Client: The target is a bacteriocin immunity protein from Lactiplantibacillus.

Target sequence: MLKDPKAETLLTQLSAVYGDSEVQQYPDLQAQILSYATQLQKDENYQLVATQVNRYLSRFTLAHKLAVPATVTKLFQATTNTAKAYEGVATATFLSQVWF

Starting binder sequence: NIIEIIILIIIESFIRYAIAKILIYLDKKYRENPNDKEIEKYEESILEILEEFREIEDKIEEKIEELL

The two are predicted to dock like this:
């Protein structure tokens, strides 16, 4: 049980993908999803894990030309805004330290 | 060169976000019309463009890693 509600929600979505029978056809995806879930359980870094998940699933979805399980799409959609926000903040922080 | 790194990060982030948003849109159309051959051809054309953008994203990431 995670302390952060957002991390708990992400973990639930990762578990749904991992347990999806359609996902069992993709052992590399299963392994990667398990790795993200493990990382999240260890440090609860929701923004980083969501960003990494979004980047991986974007590549997975494109590589399979949209023919992916619905649980994968749900997780991809759920992490896209978080990933954009995290990357924007990280870039702005770096820029502030370098430029100002 | 720190300026070059910052510019590359901004461009990479924009490309990555654009690809994600376009894929989400296409996925919605794909699932709404699963057997529509006309939509499938439309999506194939866009997916080819996205593969090109993904290659550009990969090159930018490689350059950033080299400069860091």
């Amino acid at each position: 049980m995670l302390k952060d509600p957002k991390a708990e929600t992400l973990l639930t979505q990762l578990s749904a993908v991992y347990g999806d029978s359609e996902v069992q056809q993709y052992p590399d995806l299963q392994a990667q999803i398990l790795s993200y879930a493990t990382q999240l359980q260890k440090d609860e870094n929701y923004q980083l894990v969501a960003t990494q998940v979004n980047r991986y699933l974007s590549r997975f979805t494109l590589a399979h030309k949209l023919a992916v399980p619905a649980t994968v799409t749900k997780l991809f959609q759920a992490t896209t805004n978080t990933a954009k926000a995290y990357e924007g903040v990280a870039t702005a922080t770096f820029l502030s330290q370098v430029w100002f | 060169n720190i300026i070059e790194i910052i510019i590359l990060i901004i461009i990479e982030s924009f490309i990555r976000y654009a690809i994600a948003k376009i894929l989400i849109y296409l996925d919605k159309k794909y699932r709404e019309n699963p057997n529509d051959k006309e939509i499938e051809k439309y999506e194939e054309s866009i997916l080819e463009i996205l593969e090109e953008f993904r290659e550009i994203e990969d090159k930018i990431e490689e350059k950033i890693e080299e400069l860091l």

Consultant: All structures and binding effects here are computed predictions, not experimental measurements.

Client: Categorise the binder substitution R54->Q: affinity-enhancing, affinity-reducing, or affinity-neutral.

Consultant: Affinity-reducing, and predicted to be severely so. R54, on the binder's second helix, hydrogen-bonds to both the side chain and backbone of target S58, despite lying near the like charge of target R59. The shorter glutamine rests against target R59 and L62 but loses those bonds, which probably explains the drop. The starting design remains the template, meaning the best design so far, on which the next variant is built.

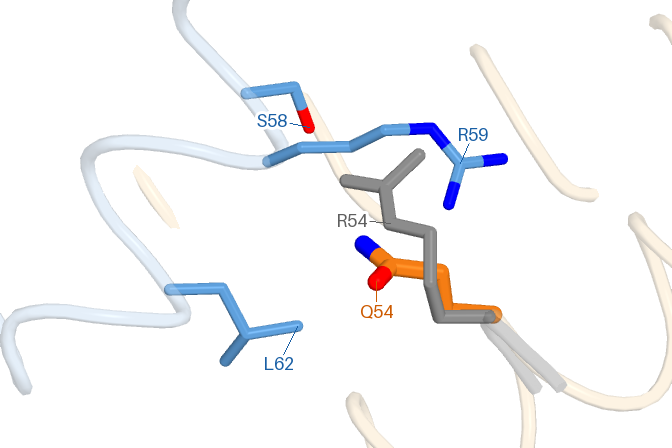
Binder R54->Q near target S58, R59 and L62, with the old side chain gray, the new one orange and target residues blue. Throughout, dashed lines are the polar contacts of just the one model drawn; a bond that most other predictions lack is treated as absent in the text.

Client: Can you tell me whether R54->D damages the interface?

Consultant: Yes, predicted binding suffers badly. Aspartate could in principle attract target R59, but it is much shorter than arginine and seems unlikely to replace the bonds to target S58. This variant has no reliably modelled placement, so its new contacts are unknown.

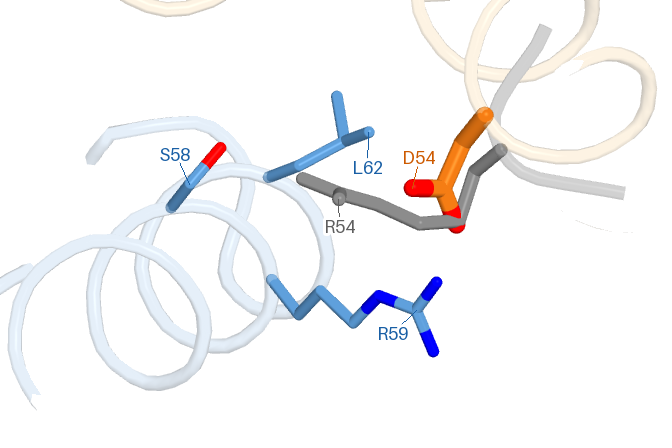
Binder R54->D beside target S58, R59 and L62.

Client: Real talk, is Y17->R bad news for binding?

Consultant: Yes, binding is expected to fall sharply. Y17, on the binder's first helix, lies against target T80 and K84. Arginine removes the flat ring and puts positive charge near that lysine. Either could hurt, though the resulting complex is too uncertain to tell.

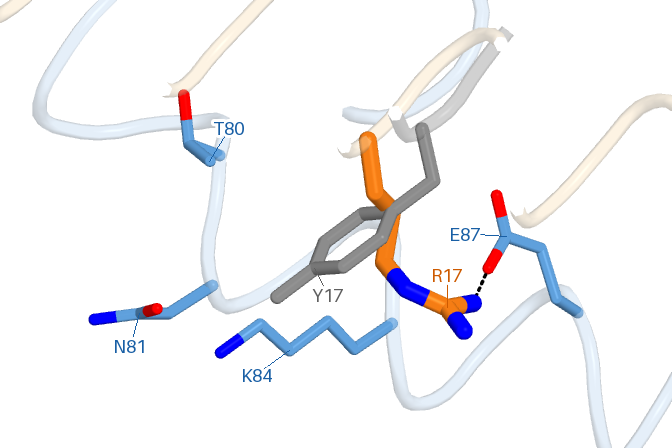
Binder Y17->R with target T80, N81, K84 and E87.

Client: Sort L26->Y into one of three bins: stronger binder, weaker binder, or no change.

Consultant: Weaker binder, by a wide predicted margin. L26 on the binder's first helix makes a nonpolar contact with L66 in a target loop. Tyrosine may be too bulky for that leucine pairing, but there is no dependable arrangement to show where its ring goes.

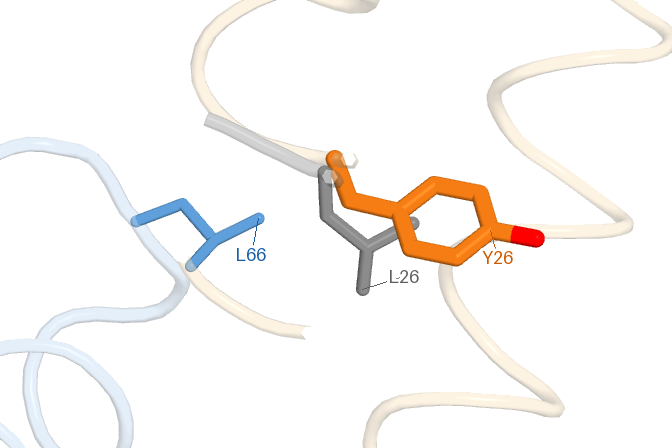
Binder L26->Y next to target L66.

Client: I'm curious whether Y30->K leaves the target bound more firmly than the template does.

Consultant: Yes, more firmly, according to the prediction. Both tyrosine and lysine at this first-helix position touch target L66, lysine presumably through the hydrocarbon part of its side chain. Binder L23 also gains a contact with target T61, so removing the ring may let the helix settle more snugly. Y30->K is carried forward into the template.

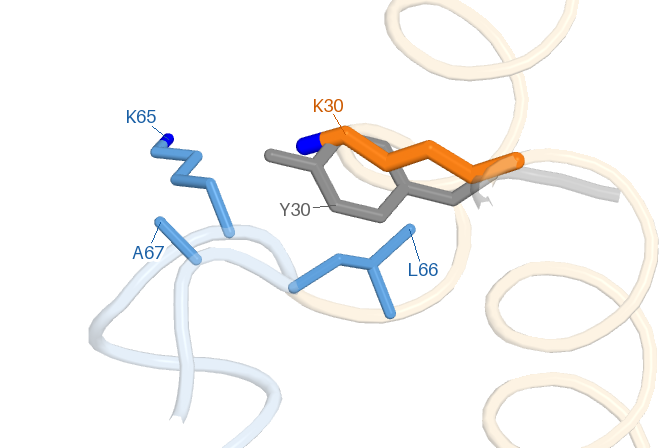
Binder Y30->K alongside target K65, L66 and A67.

Client: Does the L23->V variant outperform this template at binding?

Consultant: No, it is predicted to underperform badly. Binder L23 reaches from the first helix into a patch formed by target S58, T61, L62 and F76. Valine is also nonpolar, but it is shorter and less favorable in a helix, so it may leave that space underfilled. No trustworthy binding geometry emerges for it.

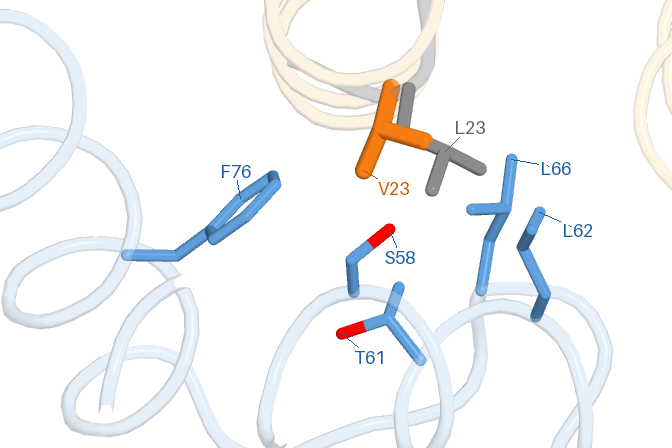
Binder L23->V among target S58, T61, L62, L66 and F76.

Client: Is E51->S affinity-enhancing, affinity-reducing, or affinity-neutral?

Consultant: Strongly affinity-reducing, as modelled. E51 on the binder's second helix leans on target L62. Serine offers little carbon surface, drops the negative charge and supports a helix less well. Any of these might matter, and the variant's position on the target is too doubtful to separate them.

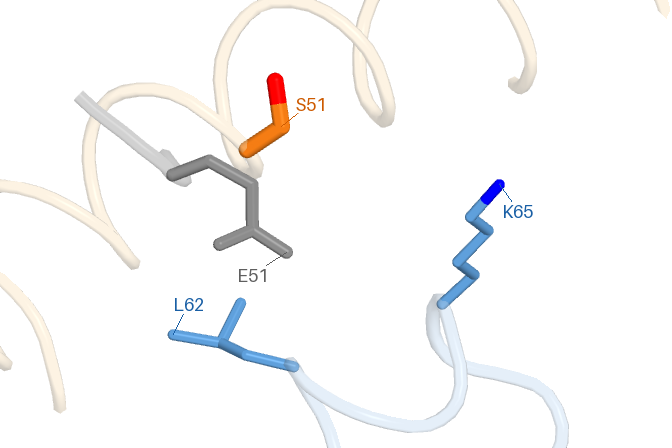
Binder E51->S near target L62 and K65.

Client: Would you say I24->Q damages the interface?

Consultant: No, it is predicted to benefit binding. I24 on the binder's first helix touches target F76, Q77 and T80. Glutamine keeps the contacts with F76 and Q77 and forms a hydrogen bond to T80. Its amide plausibly suits this partly polar stretch of target helix better than a pure hydrocarbon does. The template now carries I24->Q/Y30->K.

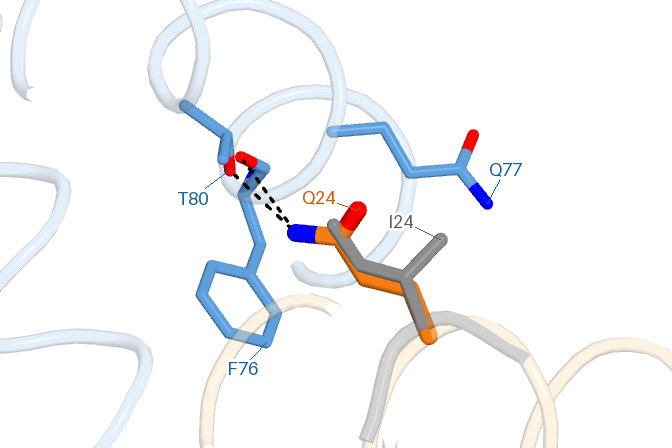
Binder I24->Q with target F76, Q77 and T80.

Client: Frankly, is D27->L bad news for binding?

Consultant: Yes, computed binding suffers heavily. D27 on the binder's first helix hydrogen-bonds to target T73, whereas leucine meets target T61, L66 and F76. Elsewhere, binder I9 moves from target T91 to F94, binder E12 forms a salt bridge with target R55, and binder S13 touches target E87. Binder R16 no longer has its charge close to target R55, and binder L23 loses target T61. The new contacts apparently cannot make up for the lost hydrogen bond and altered fit.

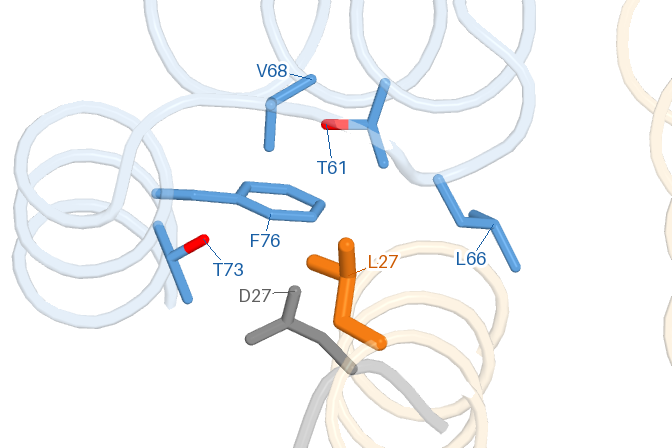
Binder D27->L amid target T61, L66, V68, T73 and F76.

Client: Which bin does I6->V belong in: stronger binder, weaker binder, or no change?

Consultant: No real change is predicted. I6, early in the binder's first helix, touches target F94 and L95, while the smaller valine keeps only F94. That suggests the L95 contact is dispensable. The template retains I6.

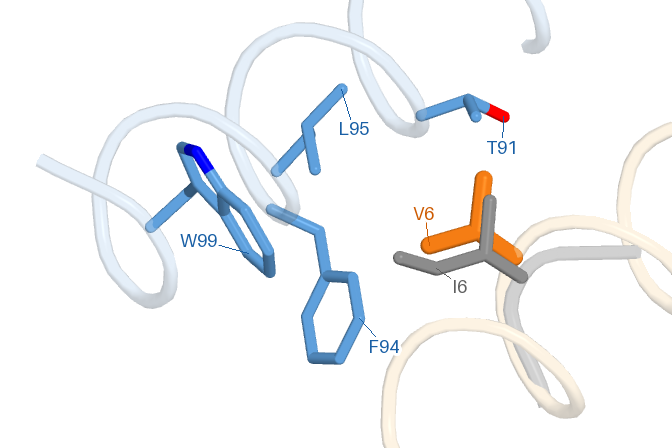
Binder I6->V near target T91, F94, L95 and W99.

Client: I wonder whether I2->A leaves the target held more firmly than the template does.

Consultant: No, about as firmly in the prediction. I2, at the start of the binder's first helix, contacts target V98, and alanine still does. The extra bulk of isoleucine appears to add little, and the template stays as it is.

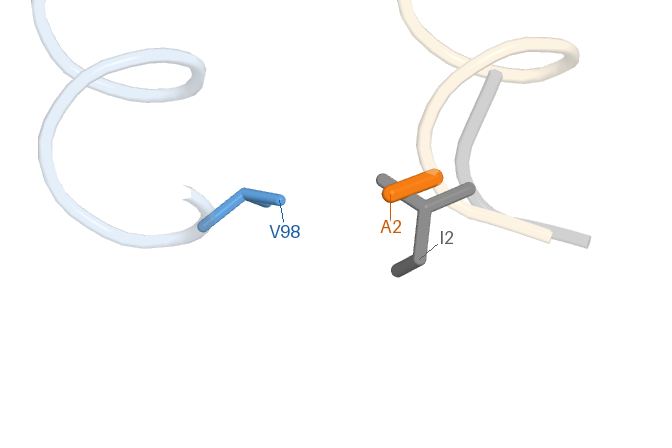
Binder I2->A beside target V98.

Client: Does the Y17->V variant outperform the template?

Consultant: No, its expected binding is far poorer. Valine probably cannot cover target T80 and K84 as binder Y17 does, although its own contacts are unresolved. Since both a long charged residue and a small nonpolar one fare badly here, losing the tyrosine is the simplest shared explanation.

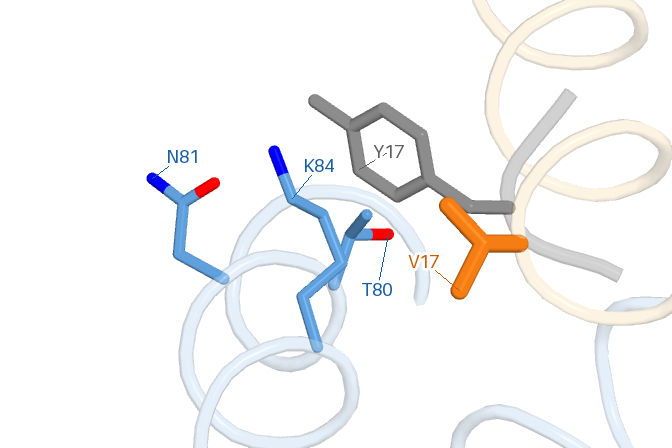
Binder Y17->V with target T80, N81 and K84.

Client: Categorise I2->M: does it enhance affinity, reduce it, or leave it alone?

Consultant: It is roughly affinity-neutral, as computed. Flexible methionine touches target V98 just as isoleucine does. Together with the alanine variant, this suggests that the binder's tip accepts nonpolar side chains of quite different sizes. I2 stays in the template.

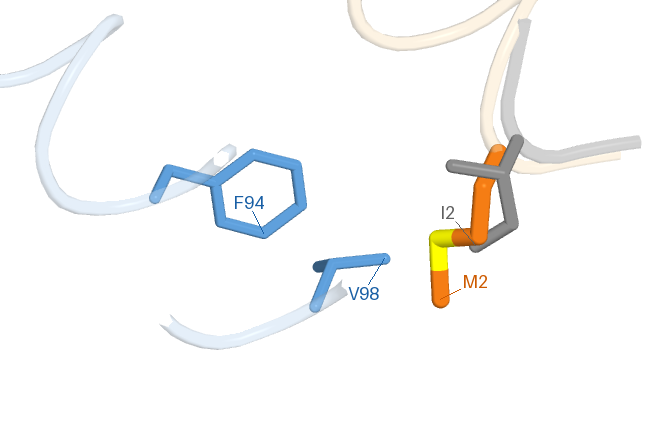
Binder I2->M near target F94 and V98.

Client: Could you tell me whether A20->P harms the interface?

Consultant: Yes, binding is predicted to suffer greatly. Binder A20 sits within the first helix, against target F76. Proline lacks the backbone hydrogen that helical bonding needs and tends to cause a kink, so it may disturb the neighboring contact residues too. The variant cannot be placed with any certainty.

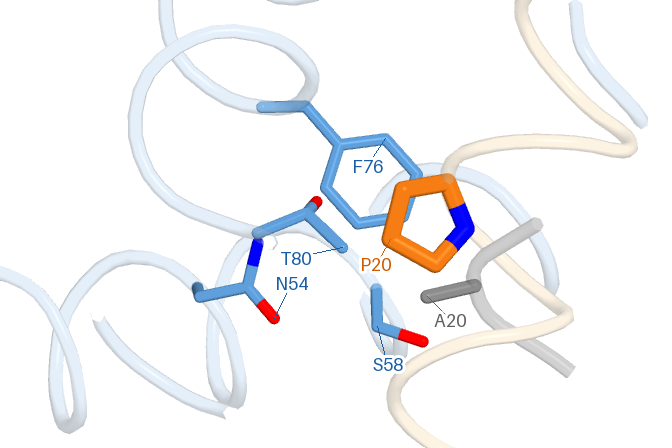
Binder A20->P, overlaid on the template's pose, with target N54, S58, F76 and T80.

Client: Straight answer, is I11->T bad news for binding?

Consultant: Yes, modelled binding drops steeply. I11 on the binder's first helix has no consistent contact with the target, and the threonine variant has no convincing bound arrangement, so contacts do not explain this. One possibility is that a polar residue with low helix preference unsettles the binder's own fold.

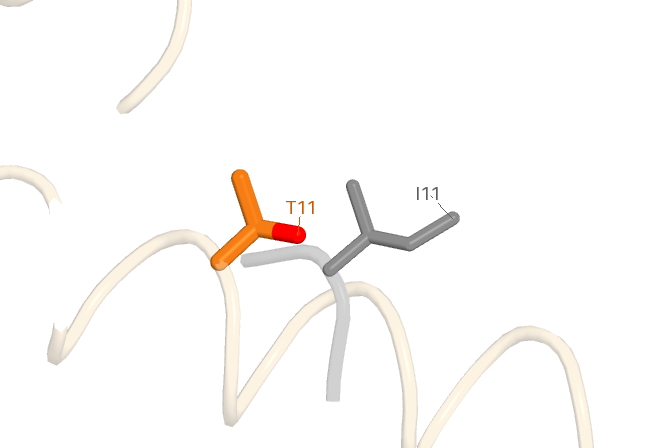
Binder I11->T, with no target residue near enough to be drawn.

Client: Sort R16->Y: stronger binder, weaker binder, or no change.

Consultant: A much weaker binder, by prediction. R16 on the binder's first helix forms a salt bridge with target E87 and lies against target R55 despite their like charges. Tyrosine still touches R55 and gains a hydrogen bond to target N54, but the salt bridge goes. The binder also shifts, and its own R54 loses its packing against target S58 and its bond to that residue's backbone. The cost therefore seems to extend to the second helix.

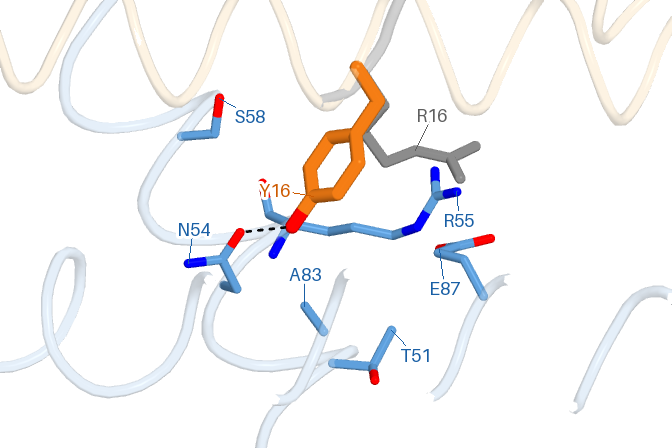
Binder R16->Y among target N54, R55, S58 and E87.

Client: I'm curious whether D58->Y gives a firmer hold on the target than the template has.

Consultant: No, the predicted hold is far less firm. D58 on the binder's second helix makes a salt bridge with target R59. Bulky, neutral tyrosine cannot supply that charge pairing, which is a plausible cause, though how this variant would sit remains unclear.

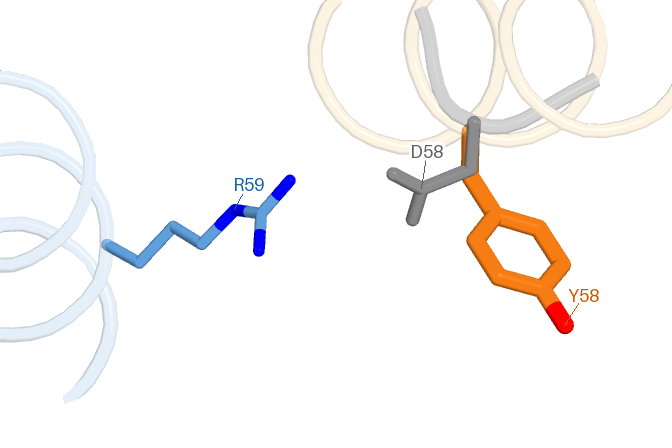
Binder D58->Y next to target R59.

Client: Does the R54->E variant beat the template at binding?

Consultant: No, it falls far short in the prediction. Glutamate turns the like-charge encounter with target R59 into a salt bridge and touches target L62, yet the hydrogen bonds to target S58 disappear. With glutamine and aspartate also faring poorly, arginine's reach to S58 appears to matter more than matching the nearby charge.

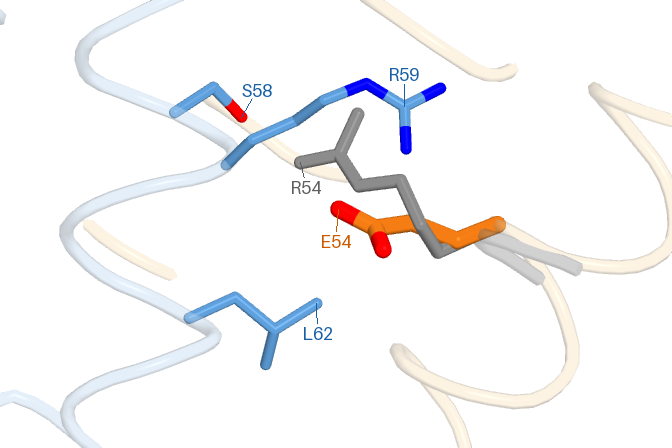
Binder R54->E with target S58, R59 and L62.

Client: How would you categorise I10->V: affinity-enhancing, affinity-reducing, or affinity-neutral?

Consultant: Essentially affinity-neutral, as predicted. I10 on the binder's first helix only grazes target T91, and valine makes no lasting target contact. There is probably little to lose by trimming it, and the template keeps I10.

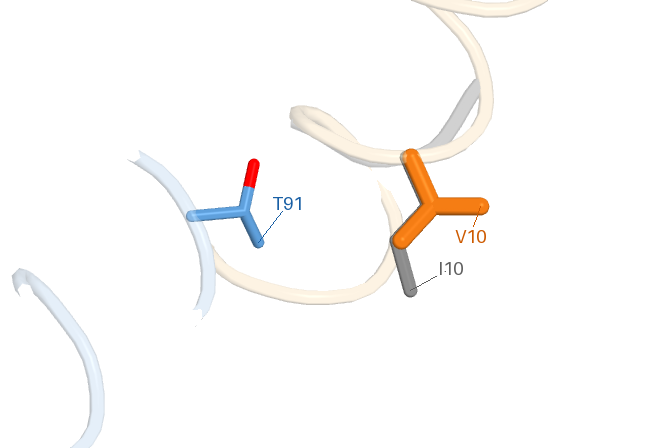
Binder I10->V near target T91.

Client: Which design comes out best overall?

Consultant: The one carrying I24->Q/Y30->K. It is predicted to bind far better than the starting design, and its interface is modelled with confidence.

Final binder sequence: NIIEIIILIIIESFIRYAIAKILQYLDKKKRENPNDKEIEKYEESILEILEEFREIEDKIEEKIEELL

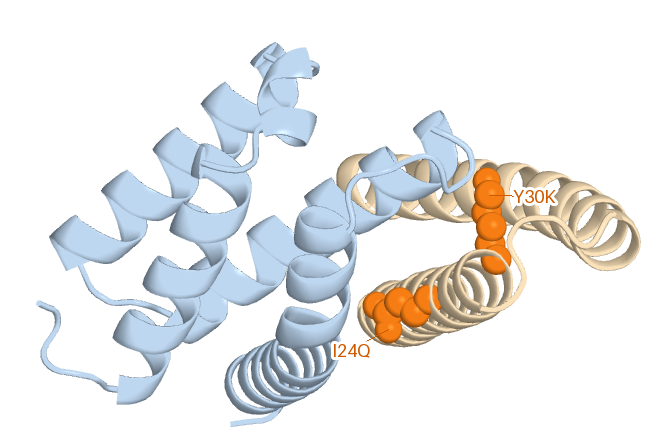
The whole final complex, with the target pale blue, the binder pale orange and the side chains changed by I24->Q/Y30->K as orange spheres.

Client: So what does this target want from a binder?

Consultant: The predictions favor a closely fitted nonpolar center bordered by specific polar contacts. On the binder's first helix, that means tyrosine at 17 against target T80 and K84, alanine at 20 against target F76, leucine at 23 by target L62 and F76, and leucine at 26 on target L66. Around them, the preferred residues are arginine at 16 for target E87, glutamine at 24 for target T80 and aspartate at 27 for target T73, with lysine over tyrosine at 30.

On the second helix, they favor arginine at 54 to bond with target S58 and aspartate at 58 to pair with target R59. Glutamate suits position 51, where in the final design it touches target L62 and forms a salt bridge with target K65. Other binder residues, including R31, L47, L50 and E57, also contact the target, but no variant tests their importance.

Binder positions 2, 6 and 10 tolerate the nonpolar alternatives tried, without predicted gain. The predictions argue against shrinking binder L23, enlarging L26, giving up Y17, putting proline inside the first helix, or assuming that a residue away from the target, such as binder I11, is free to change. They also disfavor trading away the polar bonds at binder positions 16, 27 and 54, even when the replacement makes new contacts of its own.